Designing a minibinder for a META domain-containing protein

The binder covers a surface made mostly of strands and adjoining loops on a META domain-containing protein from Rhodovastum atsumiense. Serines and threonine lie there among isoleucines, a proline and charged side chains.

Target sequence: MGDKLSQDEFSLLRDGLENHRWLLVSYGGHPVLDGTRITAAFRDGRVSGTAGCNSYSASYERSARELDIGPAISTRIYCTGPEGVMTQERDYLGLLESAARYRVGGDRLTIADATGYSILEYRQSIDL

Starting binder, 64 residues: EEIEVILGFKGKKKAKSEEEIKKEYEKELRYFVEENGYEILSYPKKEYGKNYQATFDTLVRRKQ

The predicted pose of the binder on its target:
């Protein structure tokens, strides 16, 4: 027997941050470099993915609209292409570590810093 | 053919002891290597940066 969900529990389940794969669309107002892919998946208190060249993970804690991401661990491989991929990776991980709030609407995830400025925008990936 | 790679971690020292930051690093390292199929070849010596940041680099190898 499933339990009946309260309005508050239903709202939390519809939040939609966790157990999806997010594909980055922009970081700091820049589009993601063609030929690269940056992803984030939030599961079991961890965010992980690729930052274009290297893989990364970090712990996170969240509440309704707040998000706190701990320091990341990542591989330290150098990719020679496409041009700009290493700069993009550095900038992405820096912005991710500055996350303070998030909002999920439809297939979009938006992350903002402590001042409320939108720093990262993702779309939900069809592939899990 | 060699698949050794460095994992980097920058811990924050603000309001944390060195022991707390080291525990955070060890936790993150364990999850990362298990999730991504690495084995640890050597741990870094204790390294501490300026401005309440600590840097840990860990040598790992992808499991075959």

Every structure and binding effect described here comes from computer prediction, and none is measured. Substitutions are always in the binder, and each candidate is built from and compared with the best design so far.

1. Q: What does V5->T + E35->D + Y38->T do?
A: Predicted binding is greatly reduced, and the starting design stays. Beforehand, V5 in the binder's first strand rests on target T75 and I77, while E35 and Y38 graze target R43 and T75, respectively. The candidate cannot be placed reliably on the target, so its contacts are unknown, and no single substitution can be blamed.

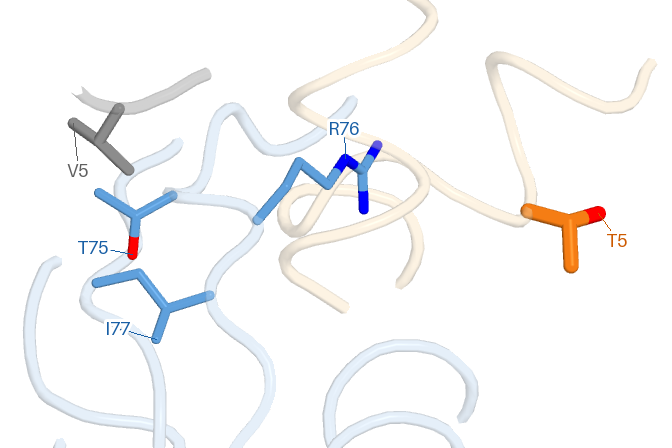
V5->T laid onto the earlier pose near target T75, R76 and I77, with the old side chain gray, the new one orange and target residues blue. These views use one predicted model apiece and draw its polar contacts as dashes; only those that persist from model to model count as bonds in the text.

2. Q: How does G8->V, in the first strand, fare?
A: Predicted binding is improved, and V8 is carried forward. Glycine offers only a backbone hydrogen bond to target S74. Valine keeps that bond and also lies against target R76. The added packing, along with valine's preference for strands, probably explains the gain.

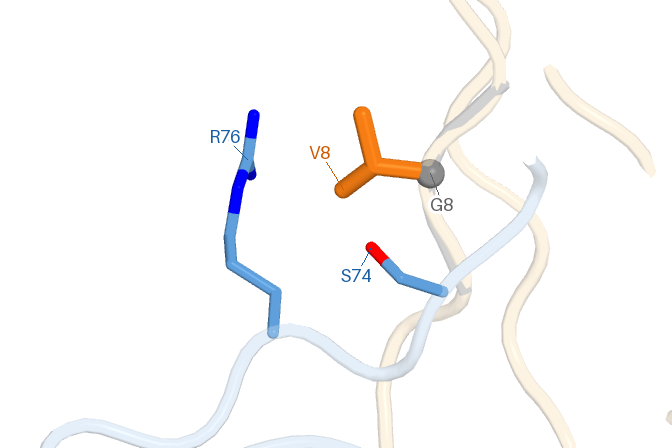
G8->V with target S74 and R76.

3. Q: What follows from I6->V + I40->V + D57->K?
A: The predicted effect is positive, and all three are kept. The binder shifts so that its first strand pairs in a new register. Position 6 now bonds to the backbone of target S74 instead of R76, while packing against R76. Binder E4 takes over the R76 backbone bond, and binder I3 reaches target T75 and I77. Binder V8 loses its contacts, and L7 leaves target T75.

Position 40 has no lasting target contact before or after. At binder position 57, a salt bridge to target R76 becomes a normally unfavorable meeting of positive charges. The new register may outweigh that cost, but which substitution produces it is unknown.

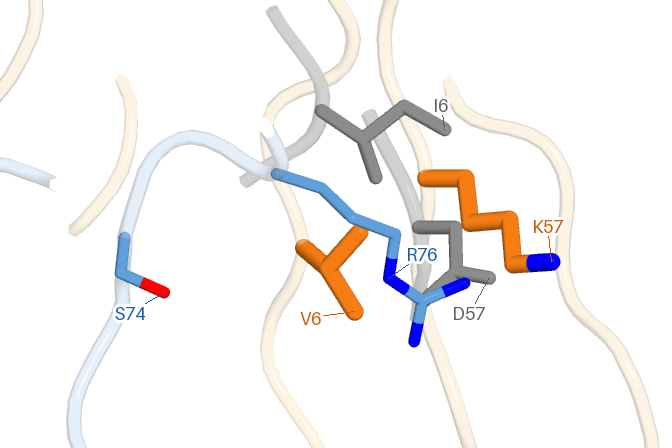
I6->V and D57->K with target S74 and R76, the old binder laid onto the new pose.

4. Q: What happens with V5->N?
A: Predicted binding is sharply reduced, so V5 stays. Valine covers target I73 and T75, whereas asparagine holds only T75. The strand returns to its earlier register, giving up the contacts of binder I3 and E4. A polar amide seems poorly suited to this largely nonpolar patch.

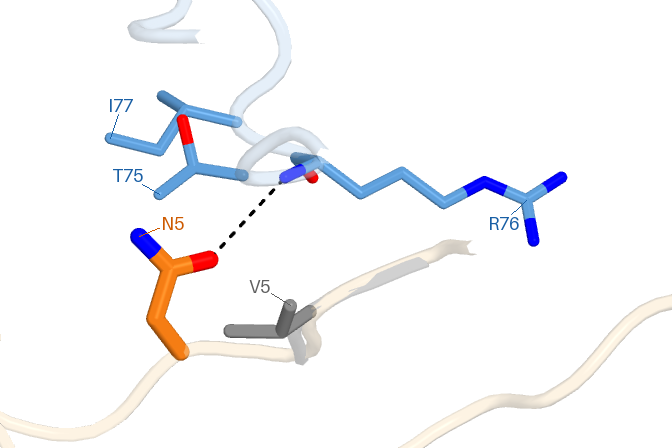
V5->N with target T75, R76 and I77, the old binder laid onto the new pose.

5. Q: How does E4->D + E28->Q + L29->Y compare?
A: It is predicted to be severely damaging and is dropped. Originally, binder E4 bonds to the backbone of target R76, while helix residues E28 and L29 form a salt bridge with target R46 and pack against target I73, respectively. Glutamine lacks the charge for that bridge, and tyrosine is bulkier than leucine. With no trustworthy placement for the candidate, the cause remains uncertain.

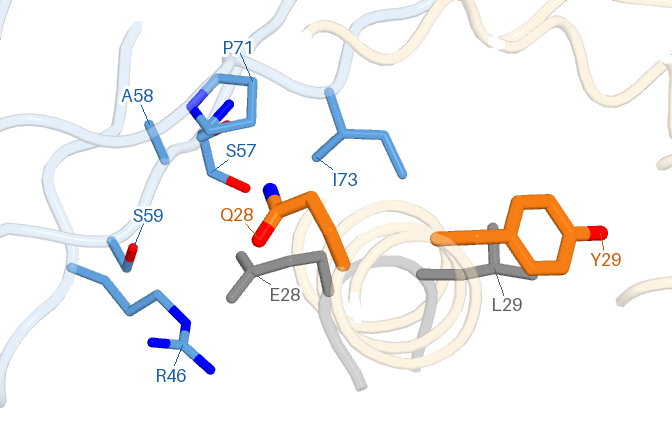
E28->Q and L29->Y laid onto the earlier pose near target R46, S57, P71 and I73.

6. Q: What does E24->L do in the helix?
A: Predicted binding is essentially unchanged, and E24 is retained. Glutamate only brushes target P71. Leucine settles against it, and binder L7 picks up target A72, but these extra nonpolar contacts bring no clear benefit.

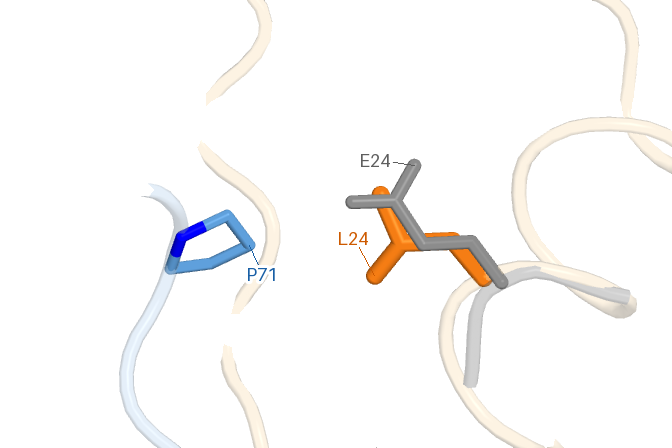
E24->L with target P71.

7. Q: How does K57->P, in the fourth strand, turn out?
A: The predicted effect is strongly negative, so K57 stays. Proline removes the positive charge near target R76 and scarcely meets that residue. Binder E4 gains packing and a salt bridge with R76, and binder V8 bonds to the backbone of target A72. However, binder F32 loses target S74, and binder Y38 loses target T75. Proline lacks a backbone NH and may distort the sheet supporting the interface.

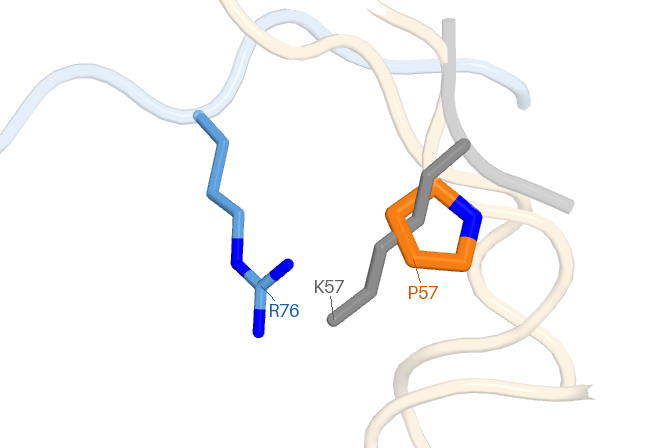
K57->P with target R76.

8. Q: What comes of F9->L + L29->Y + E35->K?
A: Predicted binding is heavily reduced, and none is kept. Leucine at position 9 still lies on target P71, and position 35 only skims target S48 with either charge. The clearest change is at 29, where tyrosine loses most of leucine's contact with target I73. That makes it a suspect, though this candidate cannot separate the three.

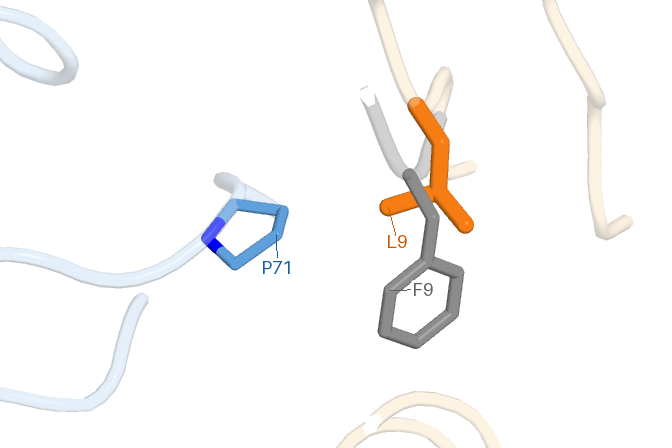
F9->L with target P71.

9. Q: What is the effect of F9->V?
A: It is predicted to be very damaging, and F9 remains. Phenylalanine rests against target P71, a favorable pairing of aromatic and proline rings. Valine appears too short to keep any lasting contact, and a new contact between binder L7 and target A72 does not compensate.

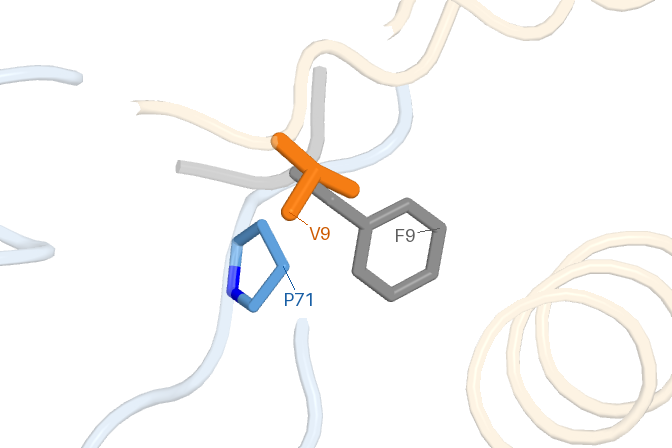
F9->V with target P71.

10. Q: How does L7->D fare in the same strand?
A: Predicted binding is much reduced, so L7 stays. Leucine covers target P71 and I73, while aspartate just grazes P71 and A72. Losing that packing and placing a charge beside nonpolar groups probably both cost something.

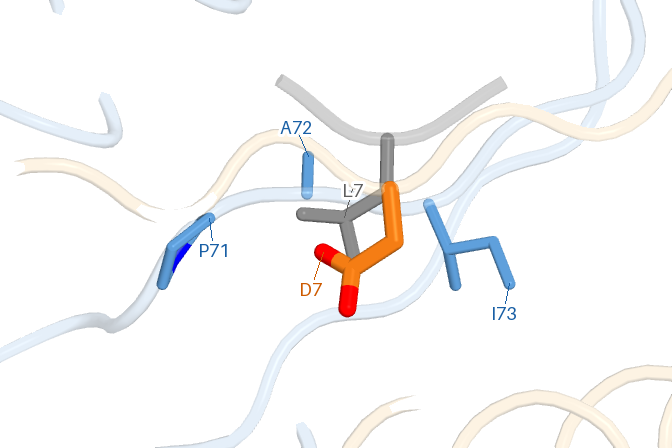
L7->D with target P71, A72 and I73.

11. Q: What does K46->A do in the third strand?
A: It is predicted to be advantageous, and A46 is carried forward. Neither side chain has a persistent contact with the target. Elsewhere, binder K13 gains a salt bridge with target D68. Any benefit is presumably indirect, and the contacts do not show how it arises.

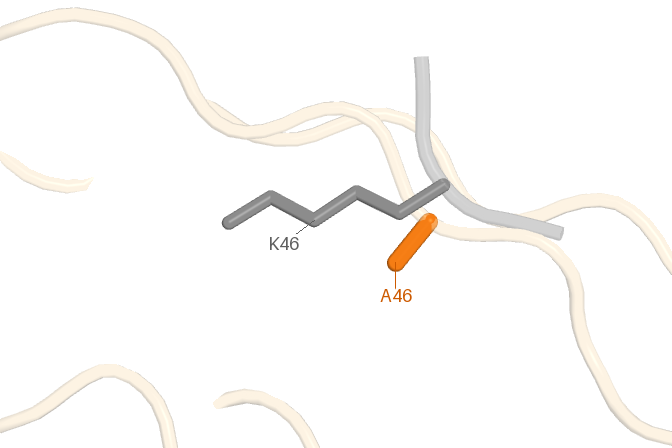
K46->A, with no target residue close enough to be drawn.

12. Q: What results from V6->L + K13->L + E24->D?
A: The predicted effect is markedly negative, and the candidate is set aside. L6 still packs against target R76, but its backbone bond moves from target S74 to R76. The earlier register returns, restoring binder V8's contacts at the expense of those from I3 and E4. L13 loses the salt bridge to target D68, and position 24 stays out of steady contact. The register change is a plausible cause, although no substitution is isolated.

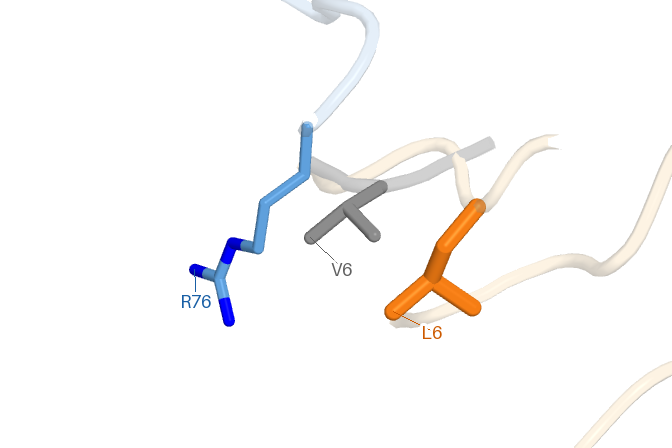
V6->L with target R76, the old binder laid onto the new pose.

13. Q: What about K13->N, in the loop after the first strand?
A: Predicted binding is about the same, and K13 is retained. Asparagine gives up the salt bridge to target D68 without replacing it. That bridge therefore seems dispensable, and is unlikely by itself to explain the gain from K46->A.

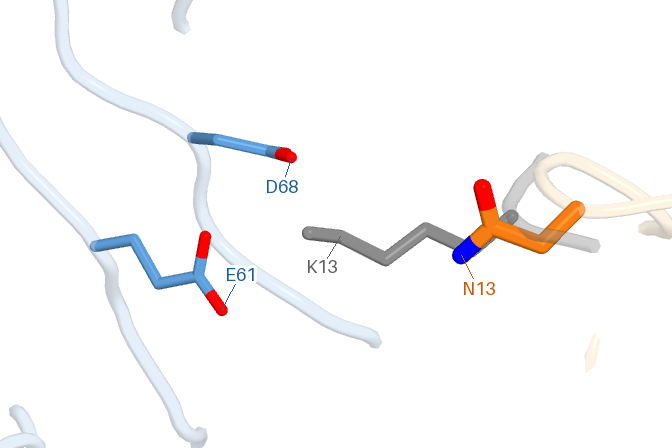
K13->N with target E61 and D68.

14. Q: How does Y31->N compare in the helix?
A: It is predicted to be tolerated, with no clear gain, so Y31 stays. Tyrosine lies against target R46 and S57. Asparagine keeps only R46, while binder E35 gains a hydrogen bond to target S48. The ring appears optional, perhaps because the new bond offsets its loss.

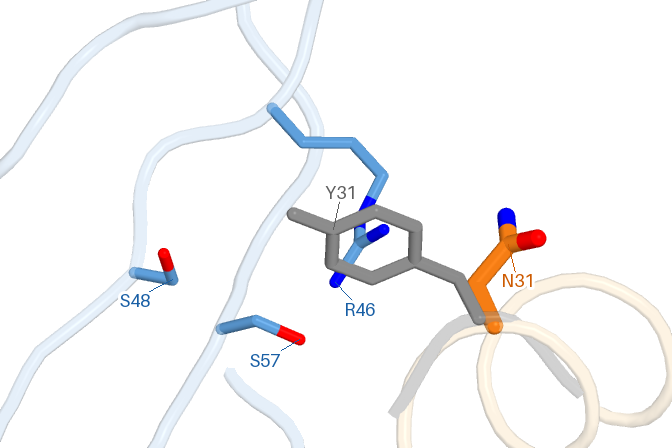
Y31->N with target R46, S48 and S57.

15. Q: What happens with E4->Y + K10->A + N36->Q?
A: Predicted binding is greatly reduced, and none is adopted. Position 4 keeps its backbone bond to target R76, and position 10 remains at the fringe of target E97. Q36 loses asparagine's hydrogen bond to target S55. Binder K12 also loses its salt bridge to target D68 and its hydrogen bonds to the backbone of target I69 and E97. These polar losses may outweigh binder L7's new contact with target A72, but they cannot be traced to one substitution.

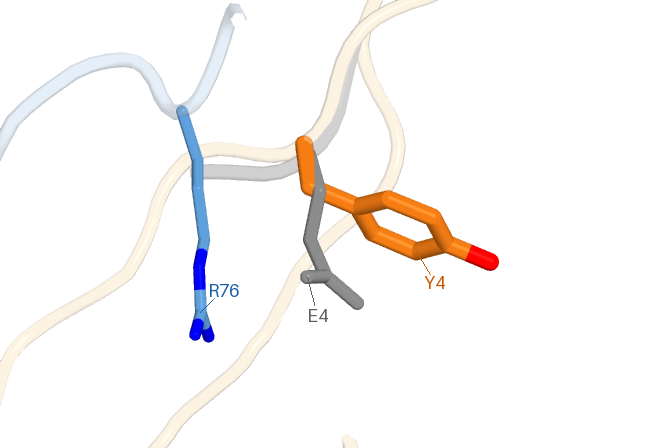
E4->Y with target R76.

16. Q: What does L29->Y do alone?
A: It is predicted to be highly damaging, so L29 stays. Leucine fits against target I73, whereas tyrosine hardly reaches it, and binder Y31 loses target S57. The larger ring probably disturbs how the helix sits. This substitution could account for much of the loss in candidates 5 and 8, without clearing their other changes.

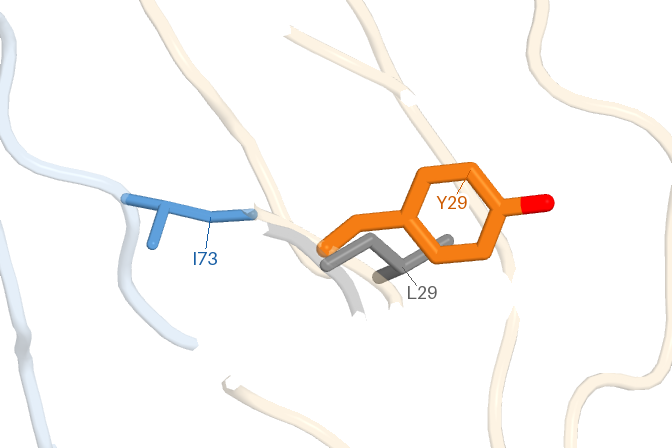
L29->Y with target I73.

The best design overall is candidate 11, which carries I6->V + G8->V + I40->V + K46->A + D57->K. Its predicted binding is greatly improved over the start, and its interface is modelled with confidence.

Final sequence: EEIEVVLVFKGKKKAKSEEEIKKEYEKELRYFVEENGYEVLSYPKAEYGKNYQATFKTLVRRKQ

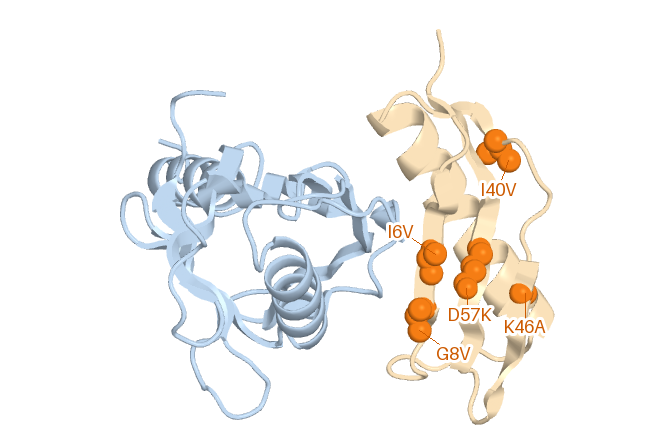
The final complex, with the target pale blue, the binder pale orange and side chains that differ from the start as orange spheres.

The predictions favor a binder that pairs a strand with the target, bonding E4 to the backbone of target R76 and V6 to that of target S74. Along this strand, they favor nonpolar side chains: I3 on target T75 and I77, V5 on I73 and T75, L7 on P71 and I73, and a large ring, F9, on P71.

From the binder's helix, they favor leucine at 29 against target I73. F32 spans target S55, Y56 and I73 through T75, and nearby binder Y38 adds packing on T75, though neither is tested alone. Polar links run from binder E28 to target R46, N36 to target S55, and K12 to target D68 and the backbone of I69 and E97. These look worth keeping, although their individual value is unproven.

Binder positions 13, 24 and 31 appear more forgiving. The predictions argue against asparagine at 5, aspartate at 7, a short side chain at 9, tyrosine at 29, proline at 57, and changes that return the strand to its earlier register.